Scientist: The surface this nanobody covers is a helical patch on an IS110 family transposase, where leucines and phenylalanines lie beside charged and polar side chains.

The target sequence is: MGRLPEAWIAPPATRELRELVRHRAKLVGLRSHCKAEVHAVLAKCGIQVLMTDLFGVDGTALLDRLKLPAPYAARIASLRRLLEDLEFEIDLFTNLVQGQVRTDPGYVALQQIPGIGPVLGAVFVAEVGDVSRFATAPQLACWAGLTPKHHESDTHVHRGRITKQGSRLVRWAAVESVQLVSPHTRVGALRDRVAARRGTNIGKVAAARLQMEYVYYALRDGHVRALQHPSRESA

The starting binder, numbered sequentially rather than by an antibody scheme, is: QLQLVESGGGLVQAGGSLRLSCTASGSYFFMGWFRQGPGKEREFVAVILEQSGTTYYVDSVKGRFTISRDNAKNTLYLQMNSLKSEDTAVYYCAAYDLSSFGFLYWGKGTRVTVSS

Predicted starting complex, target first:
Amino acid sequence: MGRLPEAWIAPPATRELRELVRHRAKLVGLRSHCKAEVHAVLAKCGIQVLMTDLFGVDGTALLDRLKLPAPYAARIASLRRLLEDLEFEIDLFTNLVQGQVRTDPGYVALQQIPGIGPVLGAVFVAEVGDVSRFATAPQLACWAGLTPKHHESDTHVHRGRITKQGSRLVRWAAVESVQLVSPHTRVGALRDRVAARRGTNIGKVAAARLQMEYVYYALRDGHVRALQHPSRESA
Amino acid sequence: QLQLVESGGGLVQAGGSLRLSCTASGSYFFMGWFRQGPGKEREFVAVILEQSGTTYYVDSVKGRFTISRDNAKNTLYLQMNSLKSEDTAVYYCAAYDLSSFGFLYWGKGTRVTVSS
């Protein structure tokens, strides 16, 4: 039996969306583990994987034609069957999540932010919930654990432990959303500038913090005026 | 543990209607209908969530199919109207139970054939 220890209680539709989003994230993690195990088996057999995606078209062709010793062949067959089941359920939960949020104005606005697609957008909708519970965009970023420690100021609120536990999925989504963003965007440029001086991980966190400001306004307003500003390019 | 019993399949002419039923025992996060047509992969048709009662449909059936639940009888329904030959498939009742490791449970299926 679960409990809701927080003062704010999400509506039934939001709680169901959270369950869909969180379970999908769990399934994706299991899929990643199964994929890693396939790589490990091939490595033990001395098989070089020359394609970028072992589970894409070329990788599937390789896996189909490999002649491995029986114990390793059995492991590969078992893992591939599990991956098929995981893909089916991930697709199912993706469809259910997207169906629940498809017409939400915040969800639609989130996808205008570079690096935020349908899946990450749904994470922000589900886990942030009613964004008005945050008075400012920096408060949302702090809640997500993205506030740099050298900016500890007069308004500290247990930024360490509480921040890490507040929303690990939102922090993950924010960092994930900035990893492949074009350097021509504000977020991508910030990521790369900070990475050049302070390392890749610090660059990603800095960019994720800026990204959460765009997320805040997308959820609050149903659009993001800053992305339409001519600062990156003329209209 | 979760037992799902479908009924209501059969042969029907295009434009006709059928109502599928699924009796379930146990608890679940959602229930739904899936189908597998000849030579096709199994696809989602409709889902209803337990708490909110929110429903979801694949685009190809919106406006024609209605999923509903009778909590007193613990029975899931799929009302299928304006049937098309493309709706010919084995229809499966399914239930998702997050409390027991998040497994999707399947019924044995009921065949629907839409003749043109």
């Amino acid at each position: 039996m679960g409990r809701l220890p927080e003062a704010w209680i999400a509506p039934p539709a939001t709680r169901e969306l959270r369950e869909l989003v969180r379970h999908r994230a769990k399934l994706v993690g299991l899929r990643s583990h199964c994929k890693a195990e396939v790589h490990a088996v091939l490595a033990k057999c001395g098989i070089q994987v020359l394609m970028t995606d072992l589970f894409g078209v070329d990788g599937t062709a390789l896996l189909d034609r490999l002649k491995l010793p029986a114990p390793y062949a059995a492991r590969i067959a078992s893992l591939r069957r599990l991956l098929e089941d995981l893909e089916f359920e991930i697709d199912l939960f993706t469809n259910l999540v997207q169906g629940q949020v498809r017409t939400d104005p915040g969800y639609v606005a989130l996808q205008q932010i570079p690096g935020i697609g349908p899946v990450l957008g749904a994470v922000f909708v589900a886990e942030v919930g009613d964004v008005s519970r945050f008075a400012t965009a920096p408060q949302l970023a702090c809640w997500a654990g993205l506030t740099p420690k050298h900016h500890e100021s007069d308004t500290h609120v247990h930024r360490g432990r509480i921040t890490k536990q507040g929303s690990r999925l939102v922090r993950w989504a924010a960092v994930e959303s900035v990893q492949l963003v074009s350097p021509h965007t504000r977020v991508g440029a910030l990521r790369d500038r900070v990475a050049a001086r302070r390392g890749t991980n610090i660059g990603k966190v800095a960019a994720a913090r800026l990204q959460m400001e765009y997320v805040y306004y997308a959820l609050r307003d149903g659009h993001v005026r800053a992305l339409q500003h001519p600062s990156r390019e003329s209209a | 543990q979760l037992q799902l019993v479908e009924s209501g399949g059969g042969l029907v002419q295009a434009g006709g209607s059928l109502r599928l039923s699924c009796t379930a025992s146990g608890s679940y996060f959602f229930m739904g209908w899936f189908r597998q047509g000849p030579g096709k992969e199994r696809e989602f048709v409709a889902v209803i969530l337990e708490q909110s009662g929110t429903t979801y449909y694949v685009d190809s059936v919106k406006g024609r199919f209605t999923i509903s639940r009778d909590n007193a009888k613990n029975t899931l329904y799929l009302q299928m109207n304006s049937l098309k030959s493309e709706d010919t498939a084995v229809y499966y009742c399914a239930a998702y139970d997050l409390s027991s490791f998040g497994f999707l449970y399947w019924g044995k299926g009921t065949r629907v054939t839409v003749s043109s």

How should I read the results as we mutate it?

Colleague: Every structure and every effect on binding here is computed, not measured. Each design mutates the current lead, meaning the best binder so far.

Scientist: Does L49R reduce the binder's affinity for the target?

Colleague: Yes, predicted affinity falls sharply. Binder Leu49 rests against target Glu16, and with arginine there the complex has no reliable pose. Pairing arginine with that glutamate sounds attractive, but the site may need a compact, nonpolar side chain.

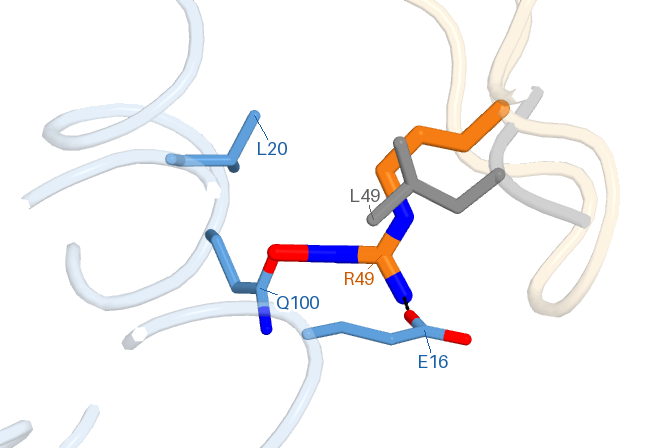
L49R with target Glu16, Leu20 and Gln100, showing the old side chain in gray, the new one in orange and target residues in blue. The close-ups each come from a single predicted structure, whose polar contacts are dashed; the discussion ignores those that don't recur across predictions.

Scientist: Would ordering Y96N give me a better binder than I have now?

Colleague: No, it is predicted to be a worse one. Binder Tyr96 hydrogen-bonds to target His23 and Glu89 and packs against both, as well as Phe93. The asparagine design cannot be placed with confidence. Its amide may be too short to bridge those partners.

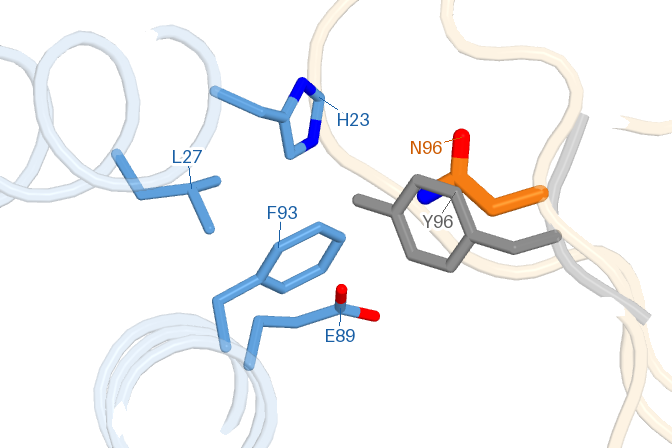
Y96N with target His23, Leu27, Glu89 and Phe93.

Scientist: Is F29Y bad news for binding?

Colleague: Yes, very bad news in the prediction. Binder Phe29 lies against target Glu16, Glu19 and Leu20, and adding just a hydroxyl leaves the pose uncertain. Perhaps the ring's tip has no room or partner for a polar group.

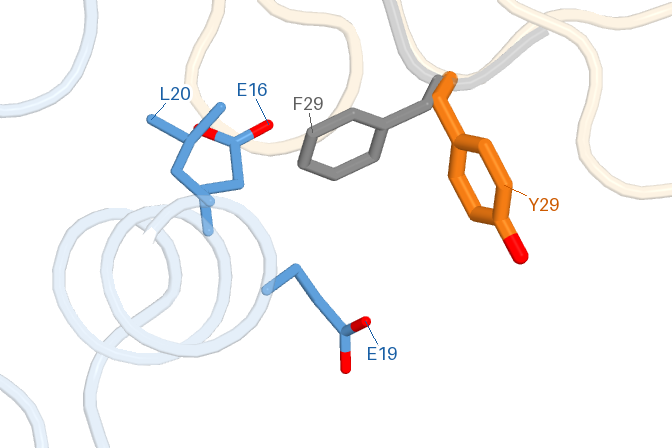
F29Y laid onto the earlier design's pose, with target Glu16, Glu19 and Leu20.

Scientist: Is L49K neutral as far as binding goes?

Colleague: No, it is modelled as highly detrimental. Leucine's contact with target Glu16 gives way to a complex with no dependable arrangement. As with arginine, a long, positive side chain seems a poor substitute.

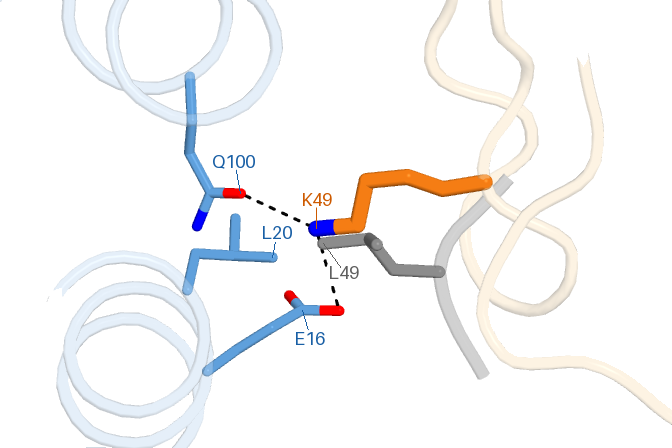
L49K with target Glu16, Leu20 and Gln100.

Scientist: Does Y96L lower affinity?

Colleague: Yes, computed affinity decreases. Leucine keeps tyrosine's contact with target Phe93 but loses the packing and hydrogen bonds with His23 and Glu89. That suggests a nonpolar contact does only part of this position's job.

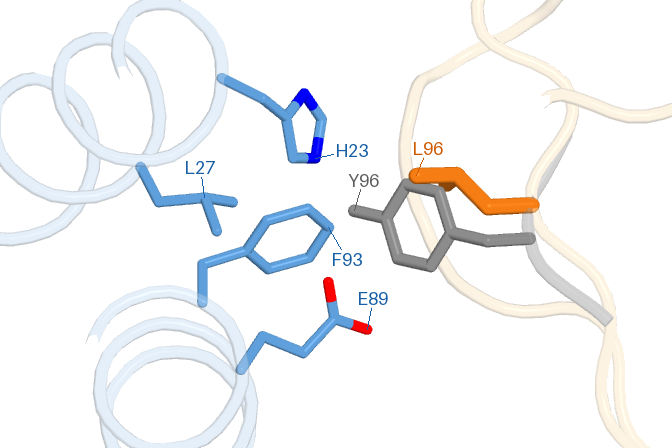
Y96L with target His23, Leu27, Glu89 and Phe93.

Scientist: Would Q51E give me a better binder than the starting one?

Colleague: Yes, a better one by prediction, and it becomes the current lead. Binder Gln51 touches target Glu16 and makes a backbone hydrogen bond to it. Glutamate keeps both, adds contact with target Pro12 and forms a salt bridge with Arg15. These gains apparently outweigh having its negative charge close to Glu16.

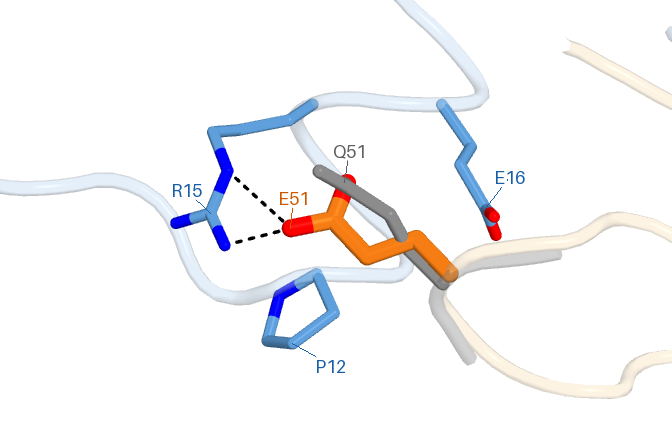
Q51E with target Pro12, Arg15 and Glu16.

Scientist: With Glu51 carried forward, is F29D bad news?

Colleague: Yes, binding is expected to suffer badly. The ring that covered target Glu16, Glu19 and Leu20 is gone, and no trustworthy pose emerges. Aspartate offers little packing surface and may be repelled by those glutamates.

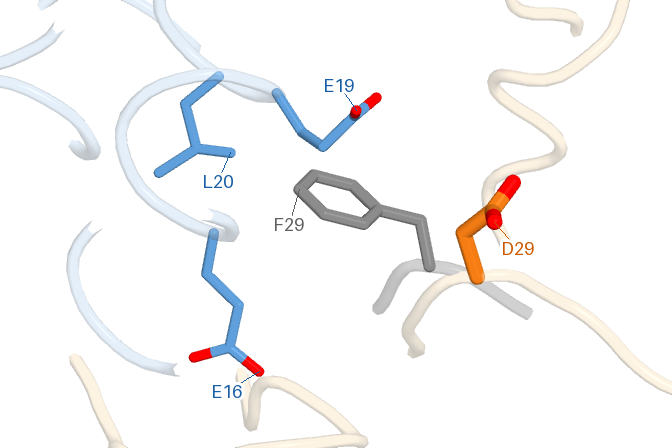
F29D with target Glu16, Glu19 and Leu20.

Scientist: Is G102Y a neutral change?

Colleague: No, it is predicted to be detrimental. Binder Gly102 only grazes target His23 and Glu89, and tyrosine finds no consistent partner on the target. The ring adds no contact, though that alone doesn't explain the decline.

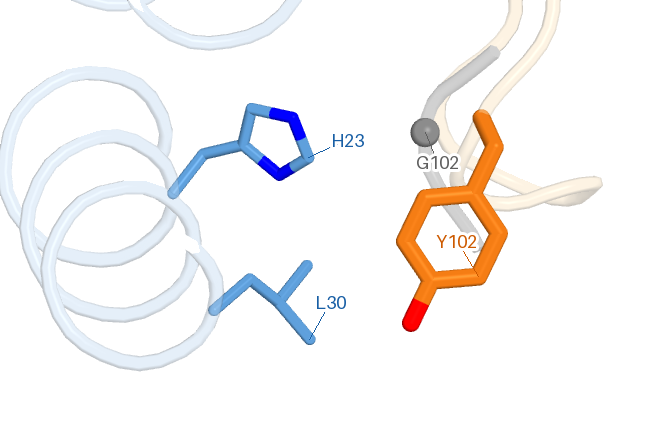
G102Y with target His23 and Leu30.

Scientist: Does E51R cost affinity?

Colleague: Yes, modelled affinity drops steeply. Binder Glu51's contacts with target Pro12 and Glu16 disappear, and the salt bridge to Arg15 is replaced by positive charge beside positive charge. Repulsion and lost packing probably both contribute.

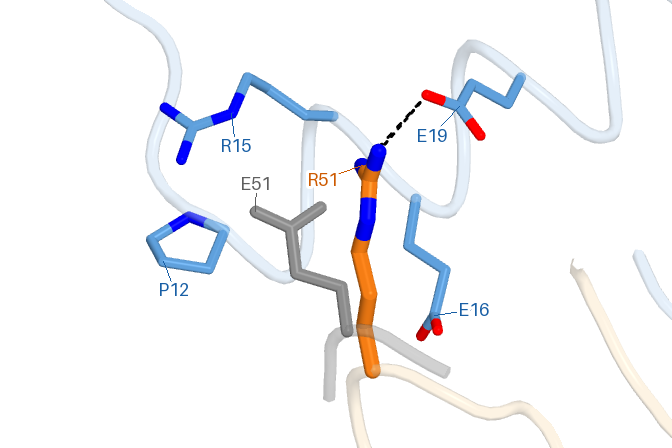
E51R with target Pro12, Arg15, Glu16 and Glu19.

Scientist: Would ordering L49W get me a better binder?

Colleague: No, the prediction is a far worse one. Where leucine sat against target Glu16, tryptophan leaves the binder without a convincing placement. Since this uncharged residue fares badly too, size or shape probably matters here.

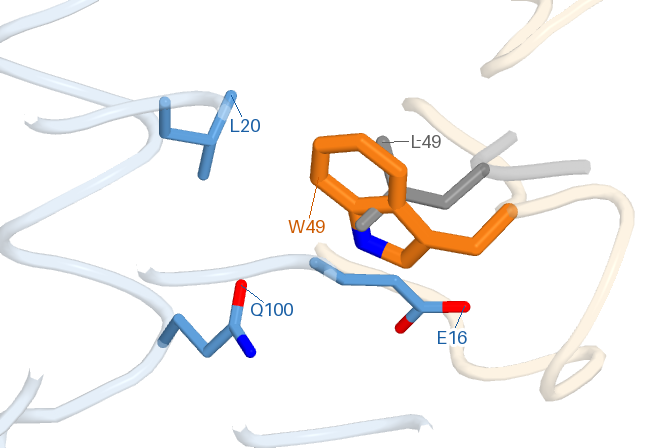
L49W with target Glu16, Leu20 and Gln100.

Scientist: Is Y96M bad news for binding?

Colleague: Yes, predicted binding weakens. Methionine reaches target Phe93 but loses His23 and Glu89, and binder Phe30 also loses contact with target Leu96. Taken with asparagine and leucine, this suggests the position needs both tyrosine's ring and its hydroxyl.

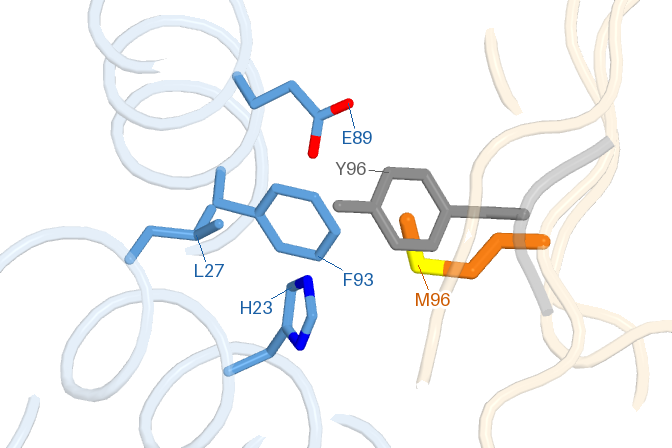
Y96M with target His23, Leu27, Glu89 and Phe93.

Scientist: Is T54V neutral for binding?

Colleague: No, it is computed to be highly beneficial, and it joins Q51E in the current lead. Binder Thr54 has no stable target contact, whereas valine settles against target Leu96, Gly99 and Gln100. Swapping a hydroxyl for a methyl keeps the branched shape and plausibly suits the nonpolar surface there.

The pose also shifts. Binder Phe44 gains target Phe88, and binder Leu49 gains target Leu20 and Leu96, while binder Phe34 leaves target Leu92. Binder Glu51 loses its salt bridge to target Arg15, but also its charge conflict with Glu16. The benefit may therefore come from the whole rearrangement.

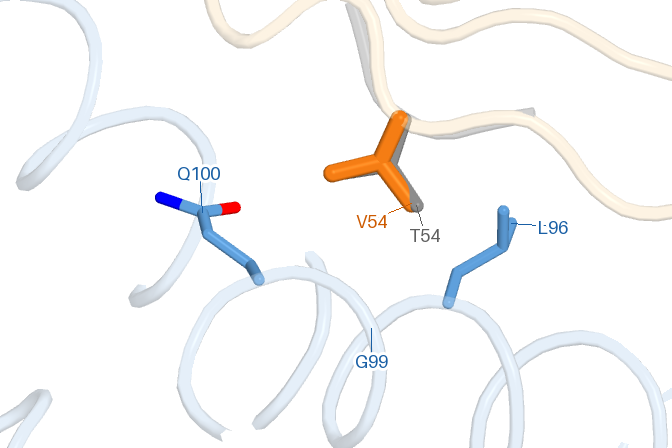
T54V with target Leu96, Gly99 and Gln100, the old binder laid onto the new pose.

Scientist: Does F101V reduce affinity?

Colleague: Yes, affinity is expected to decrease. Binder Phe101 spans target His23, Leu27 and Leu30, while valine merely brushes His23. The contact changes I just described for binder Phe34, Phe44, Leu49 and Glu51 also reverse, so the large ring may help hold the shifted pose.

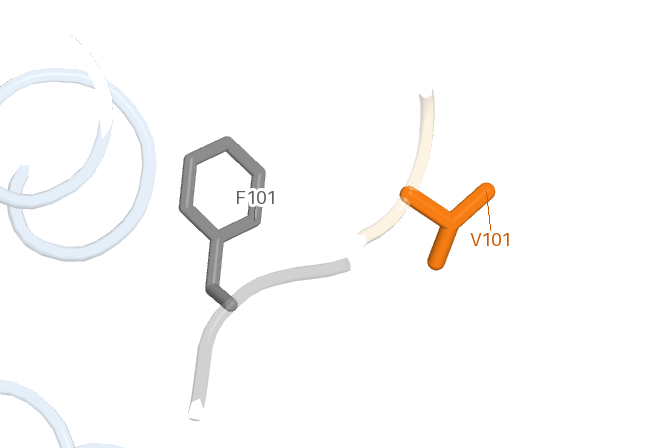
F101V, the old binder laid onto the new pose, with no target residue close enough to be drawn.

Scientist: Would F29L give me a better binder than the current lead?

Colleague: No, a worse one, as modelled. Leucine keeps target Leu20 and picks up Phe93 but gives up Glu16 and Glu19. Binder Phe101 also loses target Leu27, and binder Gly102 loses the backbone hydrogen bond it makes to target Glu89 in the current lead. A nonpolar residue seems enough to preserve a pose, but the plain aromatic ring appears to fit best.

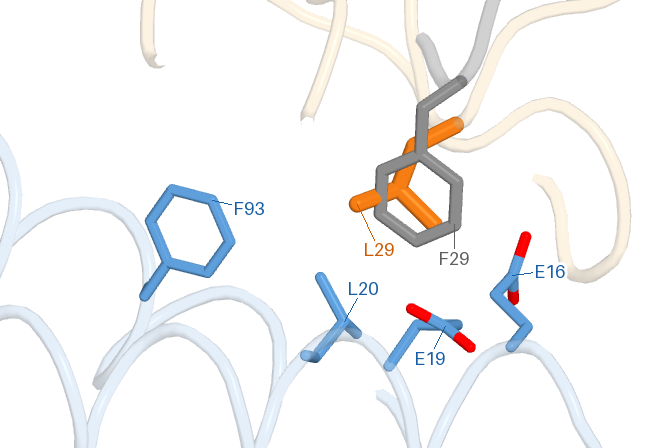
F29L with target Glu16, Glu19, Leu20 and Phe93.

Scientist: Is G102E bad news?

Colleague: No, neither good nor bad for predicted binding, so the current lead keeps glycine. The backbone hydrogen bond to target Glu89 gives way to a glancing touch, and binder Leu98 loses target Phe93. The contacts don't explain why those losses are tolerated.

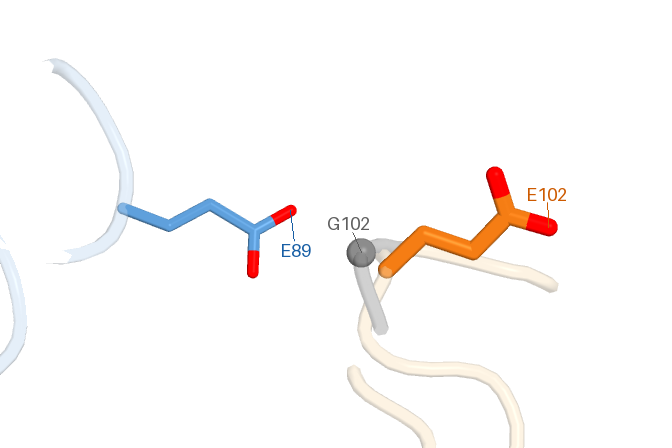
G102E with target Glu89.

Scientist: Is V47P a neutral mutation?

Colleague: No, it is predicted to be severely detrimental. Proline touches target Leu96 just as valine does, but other contacts move. Binder Phe44 trades target Phe88 for Asn95, while binder Phe34 and Arg42 gain target Leu92 and Phe88, respectively. Binder Glu50 loses its backbone hydrogen bond to target Glu16, and binder Ser52 loses target Gln100. Proline restricts the backbone and lacks an amide hydrogen, so it may distort the strand leading into that loop.

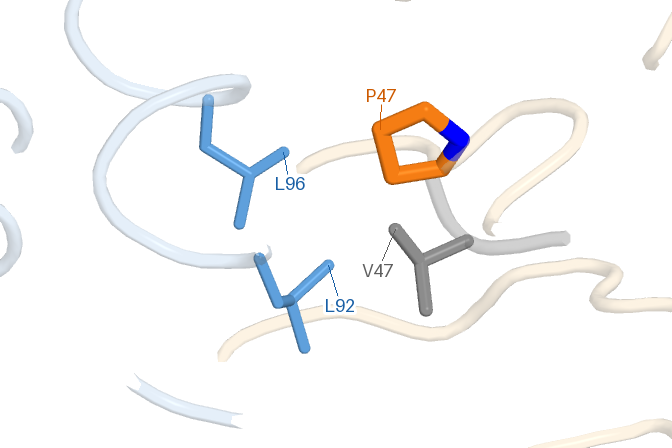
V47P with target Leu92 and Leu96.

Scientist: Which design comes out best overall?

Colleague: The one carrying Q51E and T54V. It is predicted to bind far better than the starting design, with a confidently modelled interface.

Its sequence is: QLQLVESGGGLVQAGGSLRLSCTASGSYFFMGWFRQGPGKEREFVAVILEESGVTYYVDSVKGRFTISRDNAKNTLYLQMNSLKSEDTAVYYCAAYDLSSFGFLYWGKGTRVTVSS

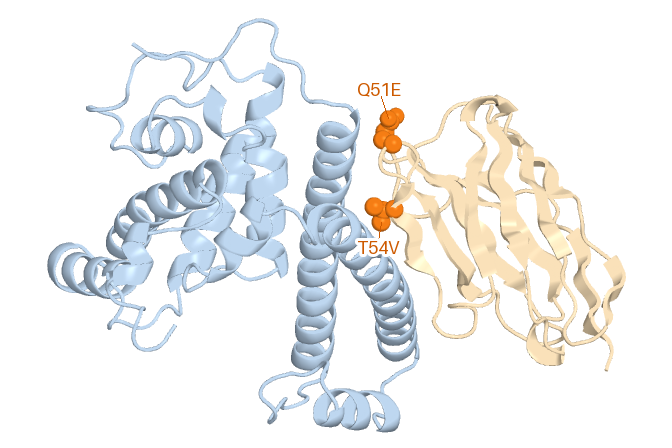
The whole final complex, with the target in pale blue, the binder in pale orange and the side chains changed by Q51E and T54V as orange spheres.

Scientist: What does this target want from a binder?

Colleague: The predictions favor well-fitted nonpolar side chains over target Phe88, Leu92, Phe93 and Leu96. Binder Phe30, Phe34, Phe44 and Val47 cover that surface, and the small, branched Val54 extends the coverage toward target Gly99 and Gln100. Around target Glu16 and Leu20, they favor phenylalanine at binder position 29 and leucine at 49. Around target His23, they favor the broad ring of binder Phe101, along with binder Tyr96, which combines packing with hydrogen bonds.

The loop at binder positions 50 to 52 holds target Glu16 through backbone hydrogen bonds. Glutamate is the preferred residue of those tried at 51, though its salt bridge is absent from the final pose.

The predictions disfavor positive charge at binder positions 49 and 51, despite the nearby target glutamate. They also argue against bulky rings at 49 or 102, polar groups at 29, smaller side chains at 29, 96 or 101, and proline at 47.